Editing an antibody against an antibiotic biosynthesis monooxygenase

The surface this antibody Fv covered lay where helices meet strands on its target, an antibiotic biosynthesis monooxygenase from Pseudomonadota. The helices offered nonpolar side chains among charged and polar ones, while one strand carried a pair of glycines. All structures and binding effects described here were computed by a structure prediction model, and none was measured in a laboratory.

Target sequence: MLVEQSLLMVKPGMEEAFETAMQDDGLPLLRGLVGVQAVRFGRGVEHPDKFILLIEWASMDDHVAFTTTPQFAEFRRLLAPYTAGGSMEHFRMQ

Starting design: VH: EVQLVESGGGLVQPGGSLRLSCAASGFKISYYNMNWVRQAPGKGLEWVGQIESKADGGTTHYAESVKGRFTISRDDSKNSLYLQMNSLKTEDTAVYYCARDDHLFDAMAYWGQGTTVTVSS VL: DIVMTQTPLSLSVTPGQPASISCKSSQSLDDPDEVAYINWVLQKPGQSPQRLIYEDSSGLSGVPDRFSGSGSGTDFTLKISRVEAEDVGVYYCMQSLLPKTFGQGTKLEIK

This is the structural model for those sequences.
């Protein structure tokens, strides 16, 4: 099982607006992608300006294909007003 | 684990050529945008160029300072990135790093140890 | 090319005190048609550059959660809430539009 872990750093004061934008637009976009089997989204407890996105992909090829689509560009545009950066990596879960 | 190992650095005369390699392990190099970054002695970091993932046809981009002289390529069967440097100048003297982006933030998430190029008479 | 200007270029900090590094871009990075991010890179003495990661986990993370980044438009900031001896090195900001460009670097030292 391939899981993407994305950590998202949100600009000060934009955390609740970001959360709403993800619930209304971001998560539905991700859940509709080819090869996405599950999406989980969470807000940091110790650092409420930090969020986690966990995406279960059917394969790495599906993830890579997504990164070349208009939907990926749309997702990045959705994030940009709220986020100051972050990280992304993939794990093979046992 | 993700690892990047540069090689091929050395001493070369101005006007000469040199080819650097970056061997990748723990991931498929064709899946990611790959960068070359250099650091002249006592100076900061300078982006040299990148090659895009295979899905984009391996499109290359270069800093103006190296355009026309340097060529980035990839060999998927060897999981390796290359930098061909021609018409070398003394100002090309630097440690050269390869670095892998993550996809979402275009961050250079993983870096190699570097290989040293010295261009001197 | 987008020029990234860092201030200060050198910073000497008493352990336990906060530090702040500014990075300014020569043009706005808020274009809705061209998404760009600022990323921060640390080069510790004698080492290769490394990406800063906002995660403090035993054995896996290189970046404690006392590091935070913020900003938009042309003005970006990296903050260290409590500087420690292990934070010594040169900090670079980088913008992700092509051609990618780094700031000049900020050297952090312990006083």
């Amino acid at each position: 099982m391939l899981v993407e872990q994305s950590l998202l750093m949100v600009k000060p004061g934009m955390e609740e607006a970001f959360e709403t934008a993800m619930q209304d637009d971001g998560l539905p976009l991700l859940r509709g992608l080819v090869g996405v089997q599950a999406v989980r989204f969470g807000r940091g407890v110790e650092h409420p300006d930090k969020f986690i996105l966990l995406i279960e992909w059917a394969s790495m090829d599906d993830h890579v294909a997504f990164t070349t689509t208009p939907q990926f560009a749309e997702f990045r545009r959705l994030l940009a007003p709220y986020t100051a950066g972050g990280s992304m990596e993939h794990f093979r879960m046992q | 684990e993700v690892q990047l190992v540069e090689s091929g650095g050395g001493l070369v005369q101005p006007g000469g050529s040199l080819r650097l390699s970056c061997a990748a392990s723990g991931f498929k190099i064709s899946y990611y945008n790959m960068n070359w970054v250099r650091q002249a002695p006592g100076k900061g970091l300078e982006w040299v160029g990148q090659i895009e993932s295979k899905a984009d046809g391996g499109t290359t981009h270069y800093a103006e300072s190296v355009k026309g002289r340097f060529t980035i390529s990839r060999d998927d069967s060897k999981n390796s990135l290359y930098l061909q440097m021609n018409s070398l100048k003394t100002e090309d003297t630097a440690v050269y790093y390869c670095a892998r982006d993550d996809h979402l933030f275009d961050a250079m998430a993983y870096w190699g140890q570097g290989t040293t190029v010295t261009v001197s008479s | 090319d987008i020029v990234m200007t860092q201030t200060p270029l050198s910073l000497s900090v008493t352990p336990g005190q906060p530090a702040s590094i500014s990075c300014k871009s020569s043009q706005s990075l808020d274009d809705p048609d061209e998404v760009a991010y600022i990323n921060w890179v640390l080069q510790k003495p004698g080492q290769s550059p490394q990406r800063l990661i906002y995660e403090d986990s035993s054995g896996l993370s290189g970046v404690p959660d006392r590091f935070s980044g913020s900003g938009s438009g042309t003005d970006f900031t990296l903050k260290i809430s409590r500087v420690e001896a292990e934070d010594v090195g040169v900090y670079y900001c980088m913008q992700s539009l092509l051609p990618k460009t780094f700031g000049q670097g900020t050297k952090l030292e312990i006083k």

Numbering is sequential along each chain, without an antibody scheme. Each mutant was built on and compared with the baseline, the best design up to that point.

The first mutant combined heavy-chain L104I/Y110F, both in CDR-H3. Leu104 had rested against target Phe72, Phe75 and Leu79 and made a backbone hydrogen bond to Arg76, while heavy-chain Tyr110 only grazed target Glu89. Predicted affinity fell sharply, and the antibody could not be placed reliably. Isoleucine branches nearer the backbone than leucine and may have fitted poorly, but the edits were not separated.

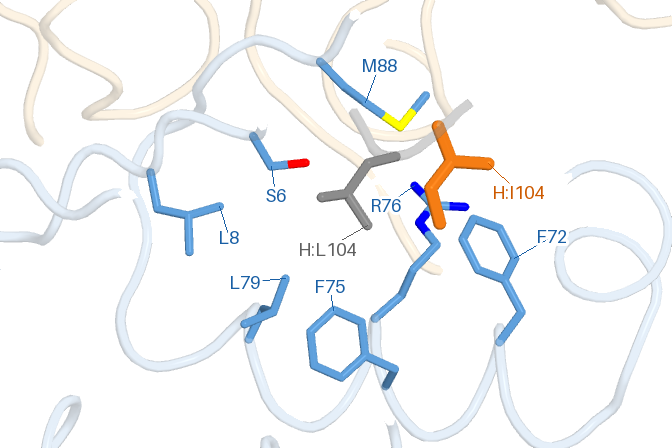
Heavy-chain L104I, with the old side chain gray, the new one orange and target residues, including Phe72, Phe75 and Leu79, blue. Throughout, dashed lines are the polar contacts of just the one model drawn; a bond that most other predictions lack is treated as absent in the text.

Heavy-chain Y110K came next, with light-chain V35F. The tyrosine had brushed target Glu89, and the valine had lain against target Arg76 and Arg77. Predicted binding was greatly reduced, with no dependable pose. A bulky ring could have crowded the arginines, although the new lysine could also have been responsible.

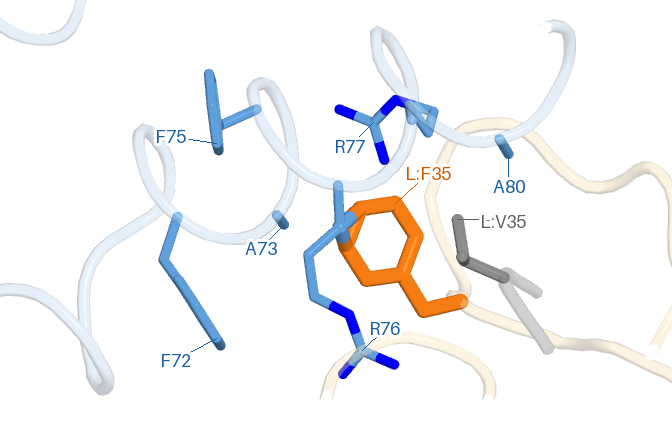
Light-chain V35F near target Arg76, Arg77 and Ala80.

Heavy-chain D56A removed a negative charge from a CDR-H2 position that just reached target Thr68. Predicted binding was improved, and this mutant became the baseline. Alanine kept the same faint contact, so the contacts did not explain the gain.

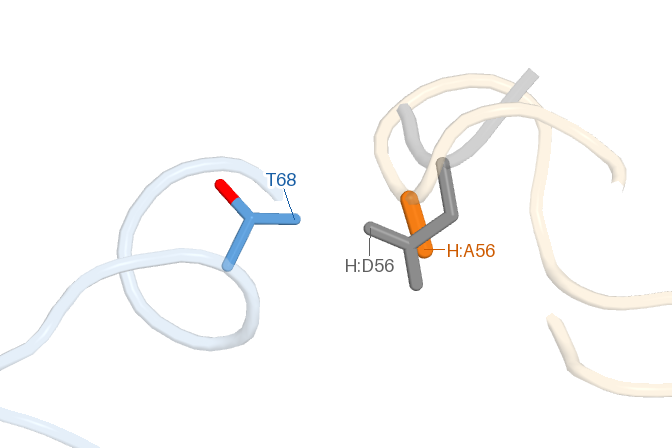
Heavy-chain D56A beside target Thr68.

Heavy-chain F105L replaced a CDR-H3 ring that lay across target Leu8, Gly85, Gly86 and Ser87. Predicted affinity fell steeply. Leucine reached only the glycines, and heavy-chain Leu104 lost contact with target Phe72. Glycines leave the backbone exposed, and a flat ring probably covered it better than a branched side chain could.

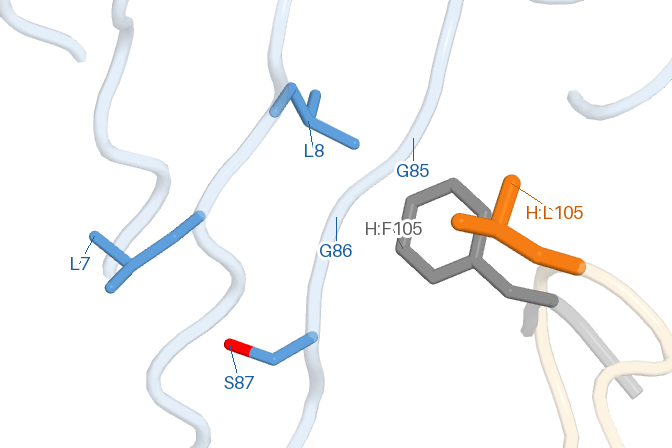
Heavy-chain F105L with target Leu8, Gly85, Gly86 and Ser87.

Another mutant paired heavy-chain L104F with light-chain D33I. In the baseline, the leucine sat among target Phe72, Phe75, Leu79 and Met88, and the aspartate skimmed target Arg77. Predicted binding was much reduced, and no reliable complex emerged. Phenylalanine may have been too large for the nonpolar hollow, though its effect was not isolated.

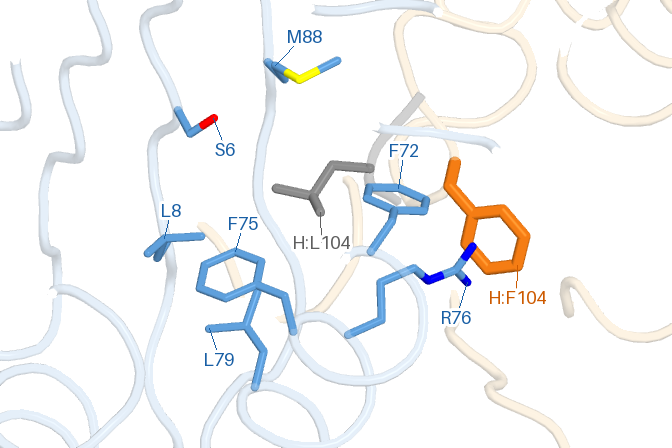
Heavy-chain L104F among target Phe72, Phe75, Leu79 and Met88.

Light-chain I38V/K100R made conservative edits in CDR-L1 and CDR-L3, at positions without consistent target contact. Predicted affinity rose, and both edits joined the baseline. Neither new residue engaged the target, and light-chain Asp65 lost its hydrogen bond to target His47. The contacts left the gain unexplained, although an indirect effect on loop shape was possible.

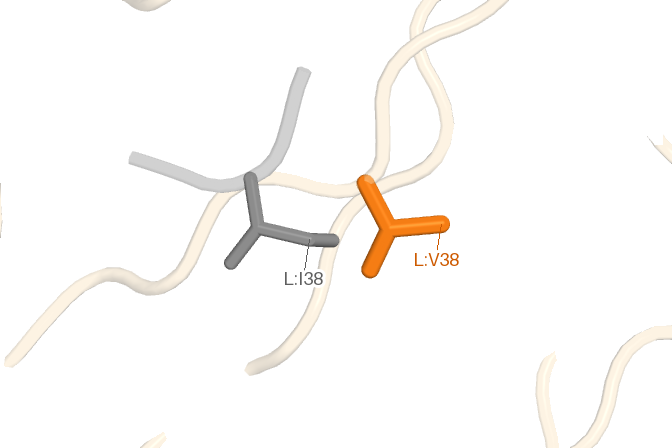
Light-chain I38V, with no target residue near enough to draw.

Heavy-chain Y31W/F105T changed two aromatic residues. Tyr31, in CDR-H1, had touched target Met60 and Val64 and hydrogen-bonded to Asp61, while heavy-chain Phe105 covered target Leu8 and the glycine pair. The result was a large fall in predicted affinity. Tryptophan kept the nonpolar contacts without the hydrogen bond, and threonine scarcely reached target Gly86. The antibody shifted, and heavy-chain Leu104 lost its contact with target Phe75 and its backbone bond to Arg76. Losing either the tyrosine hydroxyl or the phenylalanine ring could have contributed.

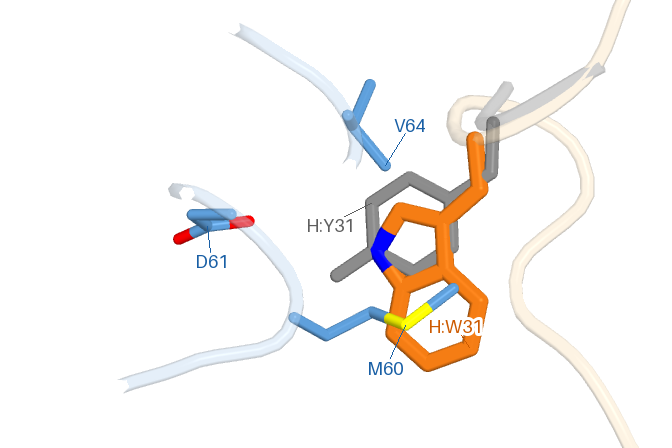
Heavy-chain Y31W with target Met60, Asp61 and Val64.

Heavy-chain A55L/D102E enlarged two residues at the margin of contact, the alanine near target Val64 and Thr68 and the aspartate near target Gly86. Predicted binding was strongly reduced, and the antibody's position became uncertain. One or both sites may have lacked room for a longer side chain.

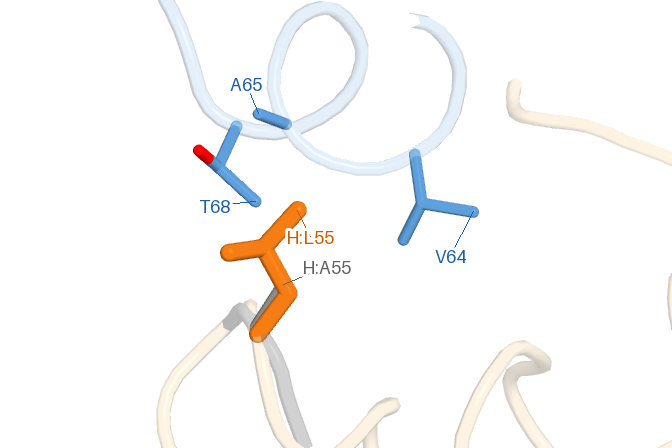
Heavy-chain A55L near target Val64, Ala65 and Thr68.

Heavy-chain F105Y added a hydroxyl to the ring covering target Leu8, Gly85 and Gly86. Predicted affinity fell far below the baseline. Tyrosine stayed on the glycines but left Leu8, the pose moved, and light-chain Gly71 lost a backbone hydrogen bond to target Lys11. The site probably had no good place for a polar group at the ring's tip.

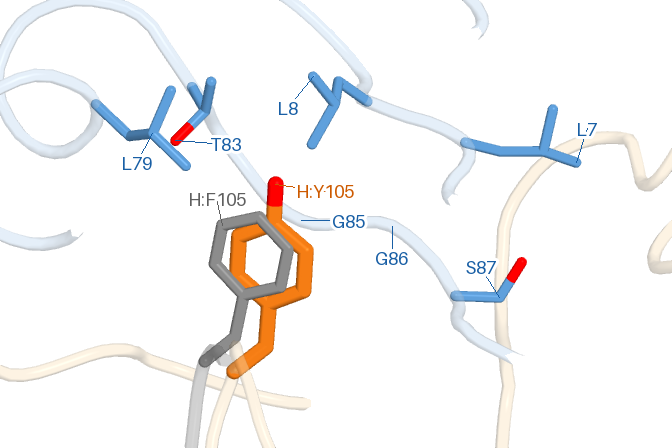
Heavy-chain F105Y with target Leu8, Leu79, Gly85 and Gly86.

Heavy-chain L104T put a small polar residue where leucine had met target Phe72, Phe75, Leu79 and Met88 and bonded through its backbone to Arg76. This edit alone greatly reduced predicted binding and left no trustworthy pose. Together with the isoleucine and phenylalanine mutants, it suggested that the hollow favored both leucine's shape and its nonpolar character.

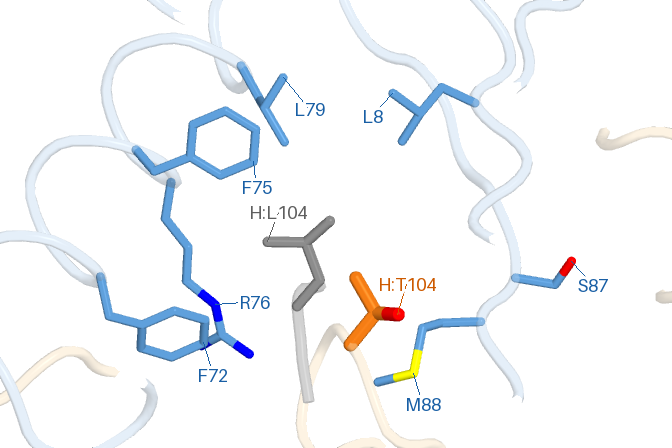
Heavy-chain L104T among target Phe72, Phe75, Leu79 and Met88.

Heavy-chain A109D was combined with light-chain S57T, at CDR-H3 and CDR-L2 positions that had no regular target contact. Predicted binding was improved, and both edits were carried forward. Neither new residue made steady contact, but light-chain Glu55 now touched target Leu7 and hydrogen-bonded to Ser87. The benefit was probably indirect and could not be assigned to either edit.

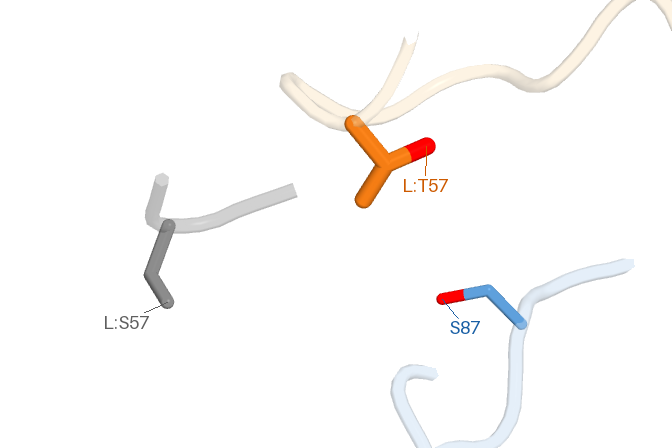
Light-chain S57T with target Ser87.

Heavy-chain F105W placed a larger ring system where phenylalanine had covered target Leu8 and the glycines. Predicted binding was essentially unchanged, so the baseline kept phenylalanine. Tryptophan retained those contacts and added target Thr83 and Ser87, while heavy-chain Leu104 traded packing against target Phe75 for Arg76. A broad, largely nonpolar ring seemed to be what mattered, and extra reach brought no clear advantage.

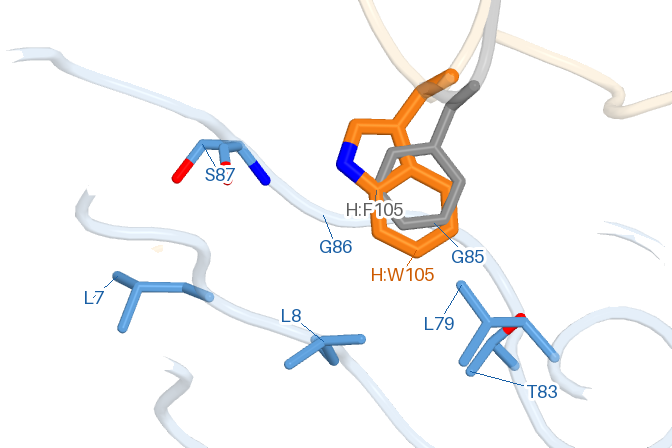
Heavy-chain F105W with target Leu8, Thr83, Gly85, Gly86 and Ser87.

Heavy-chain H103F/F105R altered that ring along with a histidine that had hydrogen-bonded to target His63 and nestled against His63, Thr67 and Met88. Predicted affinity fell heavily. In a shifted pose, the new phenylalanine touched target His63, Val64, Met88 and His90 without the hydrogen bond, and the arginine bonded to the backbone of target Thr67. Heavy-chain Leu104 left target Phe75, and light-chain Val35 and Tyr37 lost hydrogen bonds to target Arg76 and Thr83, respectively. A charged residue likely suited the glycine patch poorly, but either edit could have disturbed the fit.

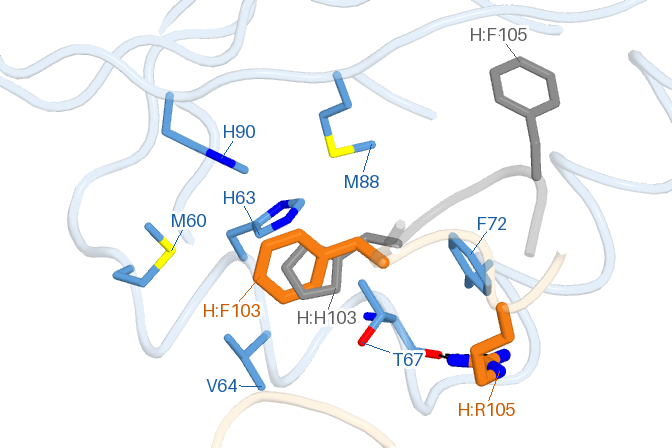
Heavy-chain H103F/F105R with target His63, Val64, Thr67, Met88 and His90.

Heavy-chain F105L was then tried on the updated baseline, again removing the ring from target Leu8, Gly85 and Gly86. Predicted binding was severely reduced, this time without a reliable placement. The edits adopted in between had apparently not relieved the need for a ring.

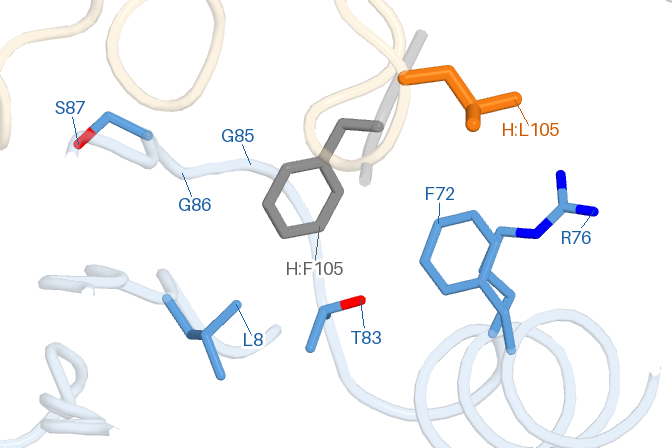
Heavy-chain F105L with target Leu8, Thr83, Gly85 and Gly86.

Heavy-chain I29V, in CDR-H1, accompanied light-chain T57S, which restored serine. Neither old residue had consistently touched the target. Predicted affinity held about level, and the baseline stayed. The replacements also lacked steady contact, while light-chain Tyr54 lost target Met9 and light-chain Glu55 lost target Leu7 and Ser87. Those contacts therefore seemed dispensable.

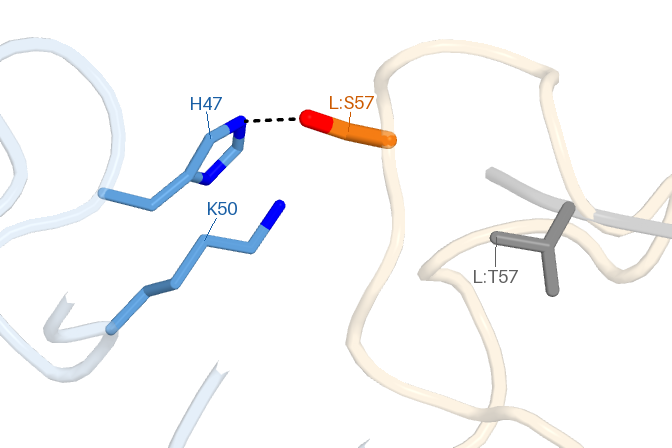
Light-chain T57S with target His47 and Lys50.

Light-chain Y54V shortened a framework residue that had leaned on target Met9 and Ala84. Predicted binding was about unchanged, and the edit was not kept. Valine made no lasting contact, and light-chain Glu55 again parted from target Leu7 and Ser87, suggesting that this part of the interface contributed little.

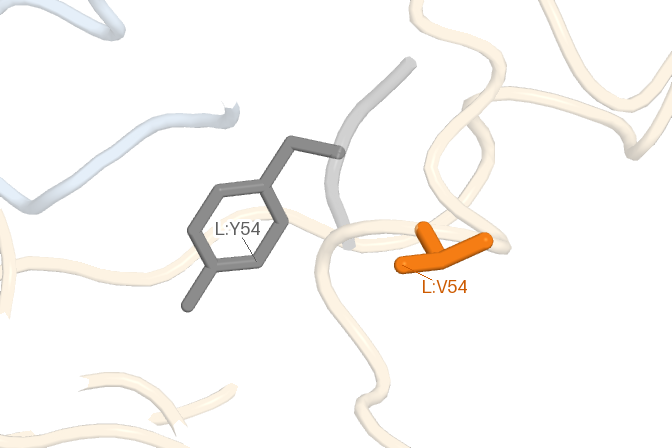
Light-chain Y54V, with no target residue close enough to show.

Light-chain E34D/T57S trimmed two loop residues that lacked steady target contact. Predicted affinity showed no clear change, and the baseline was retained. Neither replacement engaged the target, and the light-chain contacts with target Met9, Leu7 and Ser87 disappeared again. Both returns to serine hinted that heavy-chain A109D mattered more to the earlier gain, though each included another edit.

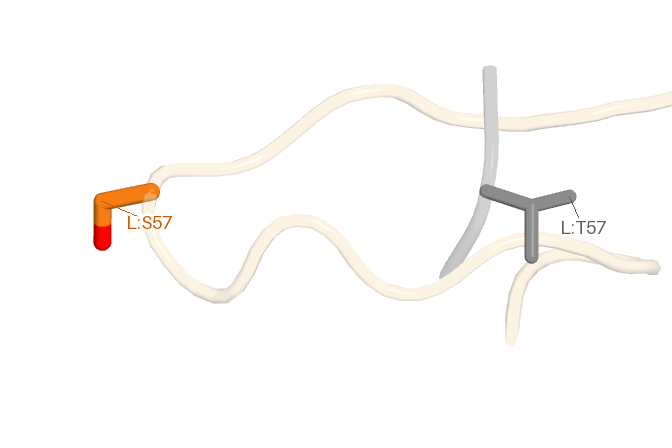
Light-chain T57S, with no target residue within drawing range.

The best design overall carried heavy-chain D56A/A109D and light-chain I38V/S57T/K100R. Its predicted binding was greatly improved over the start, and its interface was modelled with confidence.

Final design: VH: EVQLVESGGGLVQPGGSLRLSCAASGFKISYYNMNWVRQAPGKGLEWVGQIESKAAGGTTHYAESVKGRFTISRDDSKNSLYLQMNSLKTEDTAVYYCARDDHLFDAMDYWGQGTTVTVSS VL: DIVMTQTPLSLSVTPGQPASISCKSSQSLDDPDEVAYVNWVLQKPGQSPQRLIYEDTSGLSGVPDRFSGSGSGTDFTLKISRVEAEDVGVYYCMQSLLPRTFGQGTKLEIK

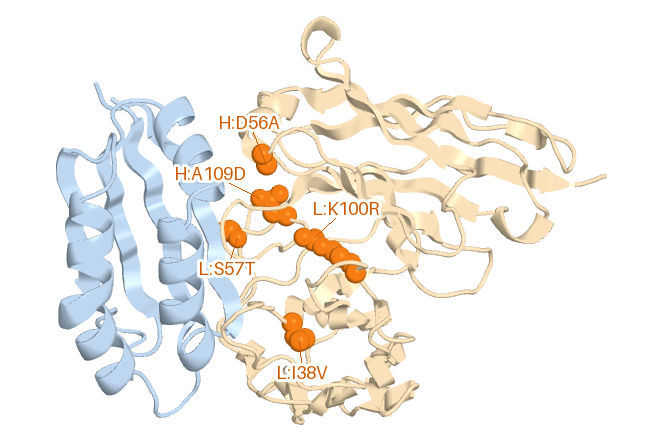
The whole final complex, with the target pale blue, the antibody pale orange and side chains that differ from the start as orange spheres.

Against this target, the predictions favored an interface built around CDR-H3. Heavy-chain position 104 did best with leucine against target Phe72, Phe75 and Leu79. Heavy-chain position 105 called for phenylalanine or tryptophan over target Leu8, Gly85 and Gly86. Around that core, heavy-chain Tyr31 and His103 hydrogen-bonded to target Asp61 and His63, heavy-chain Asp106 formed a salt bridge with target Arg76, and light-chain Val35 and Tyr37 met target Arg76 and Thr83. None of these supporting residues was tested alone.

The predictions disfavored threonine at heavy-chain position 104 and leucine or tyrosine at 105. Paired edits also cast doubt on isoleucine or phenylalanine at 104, threonine or arginine at 105, and added bulk at heavy-chain positions 55 and 102 or light-chain position 35. They favored preserving the central leucine and aromatic ring while making small edits at positions with little or no direct target contact.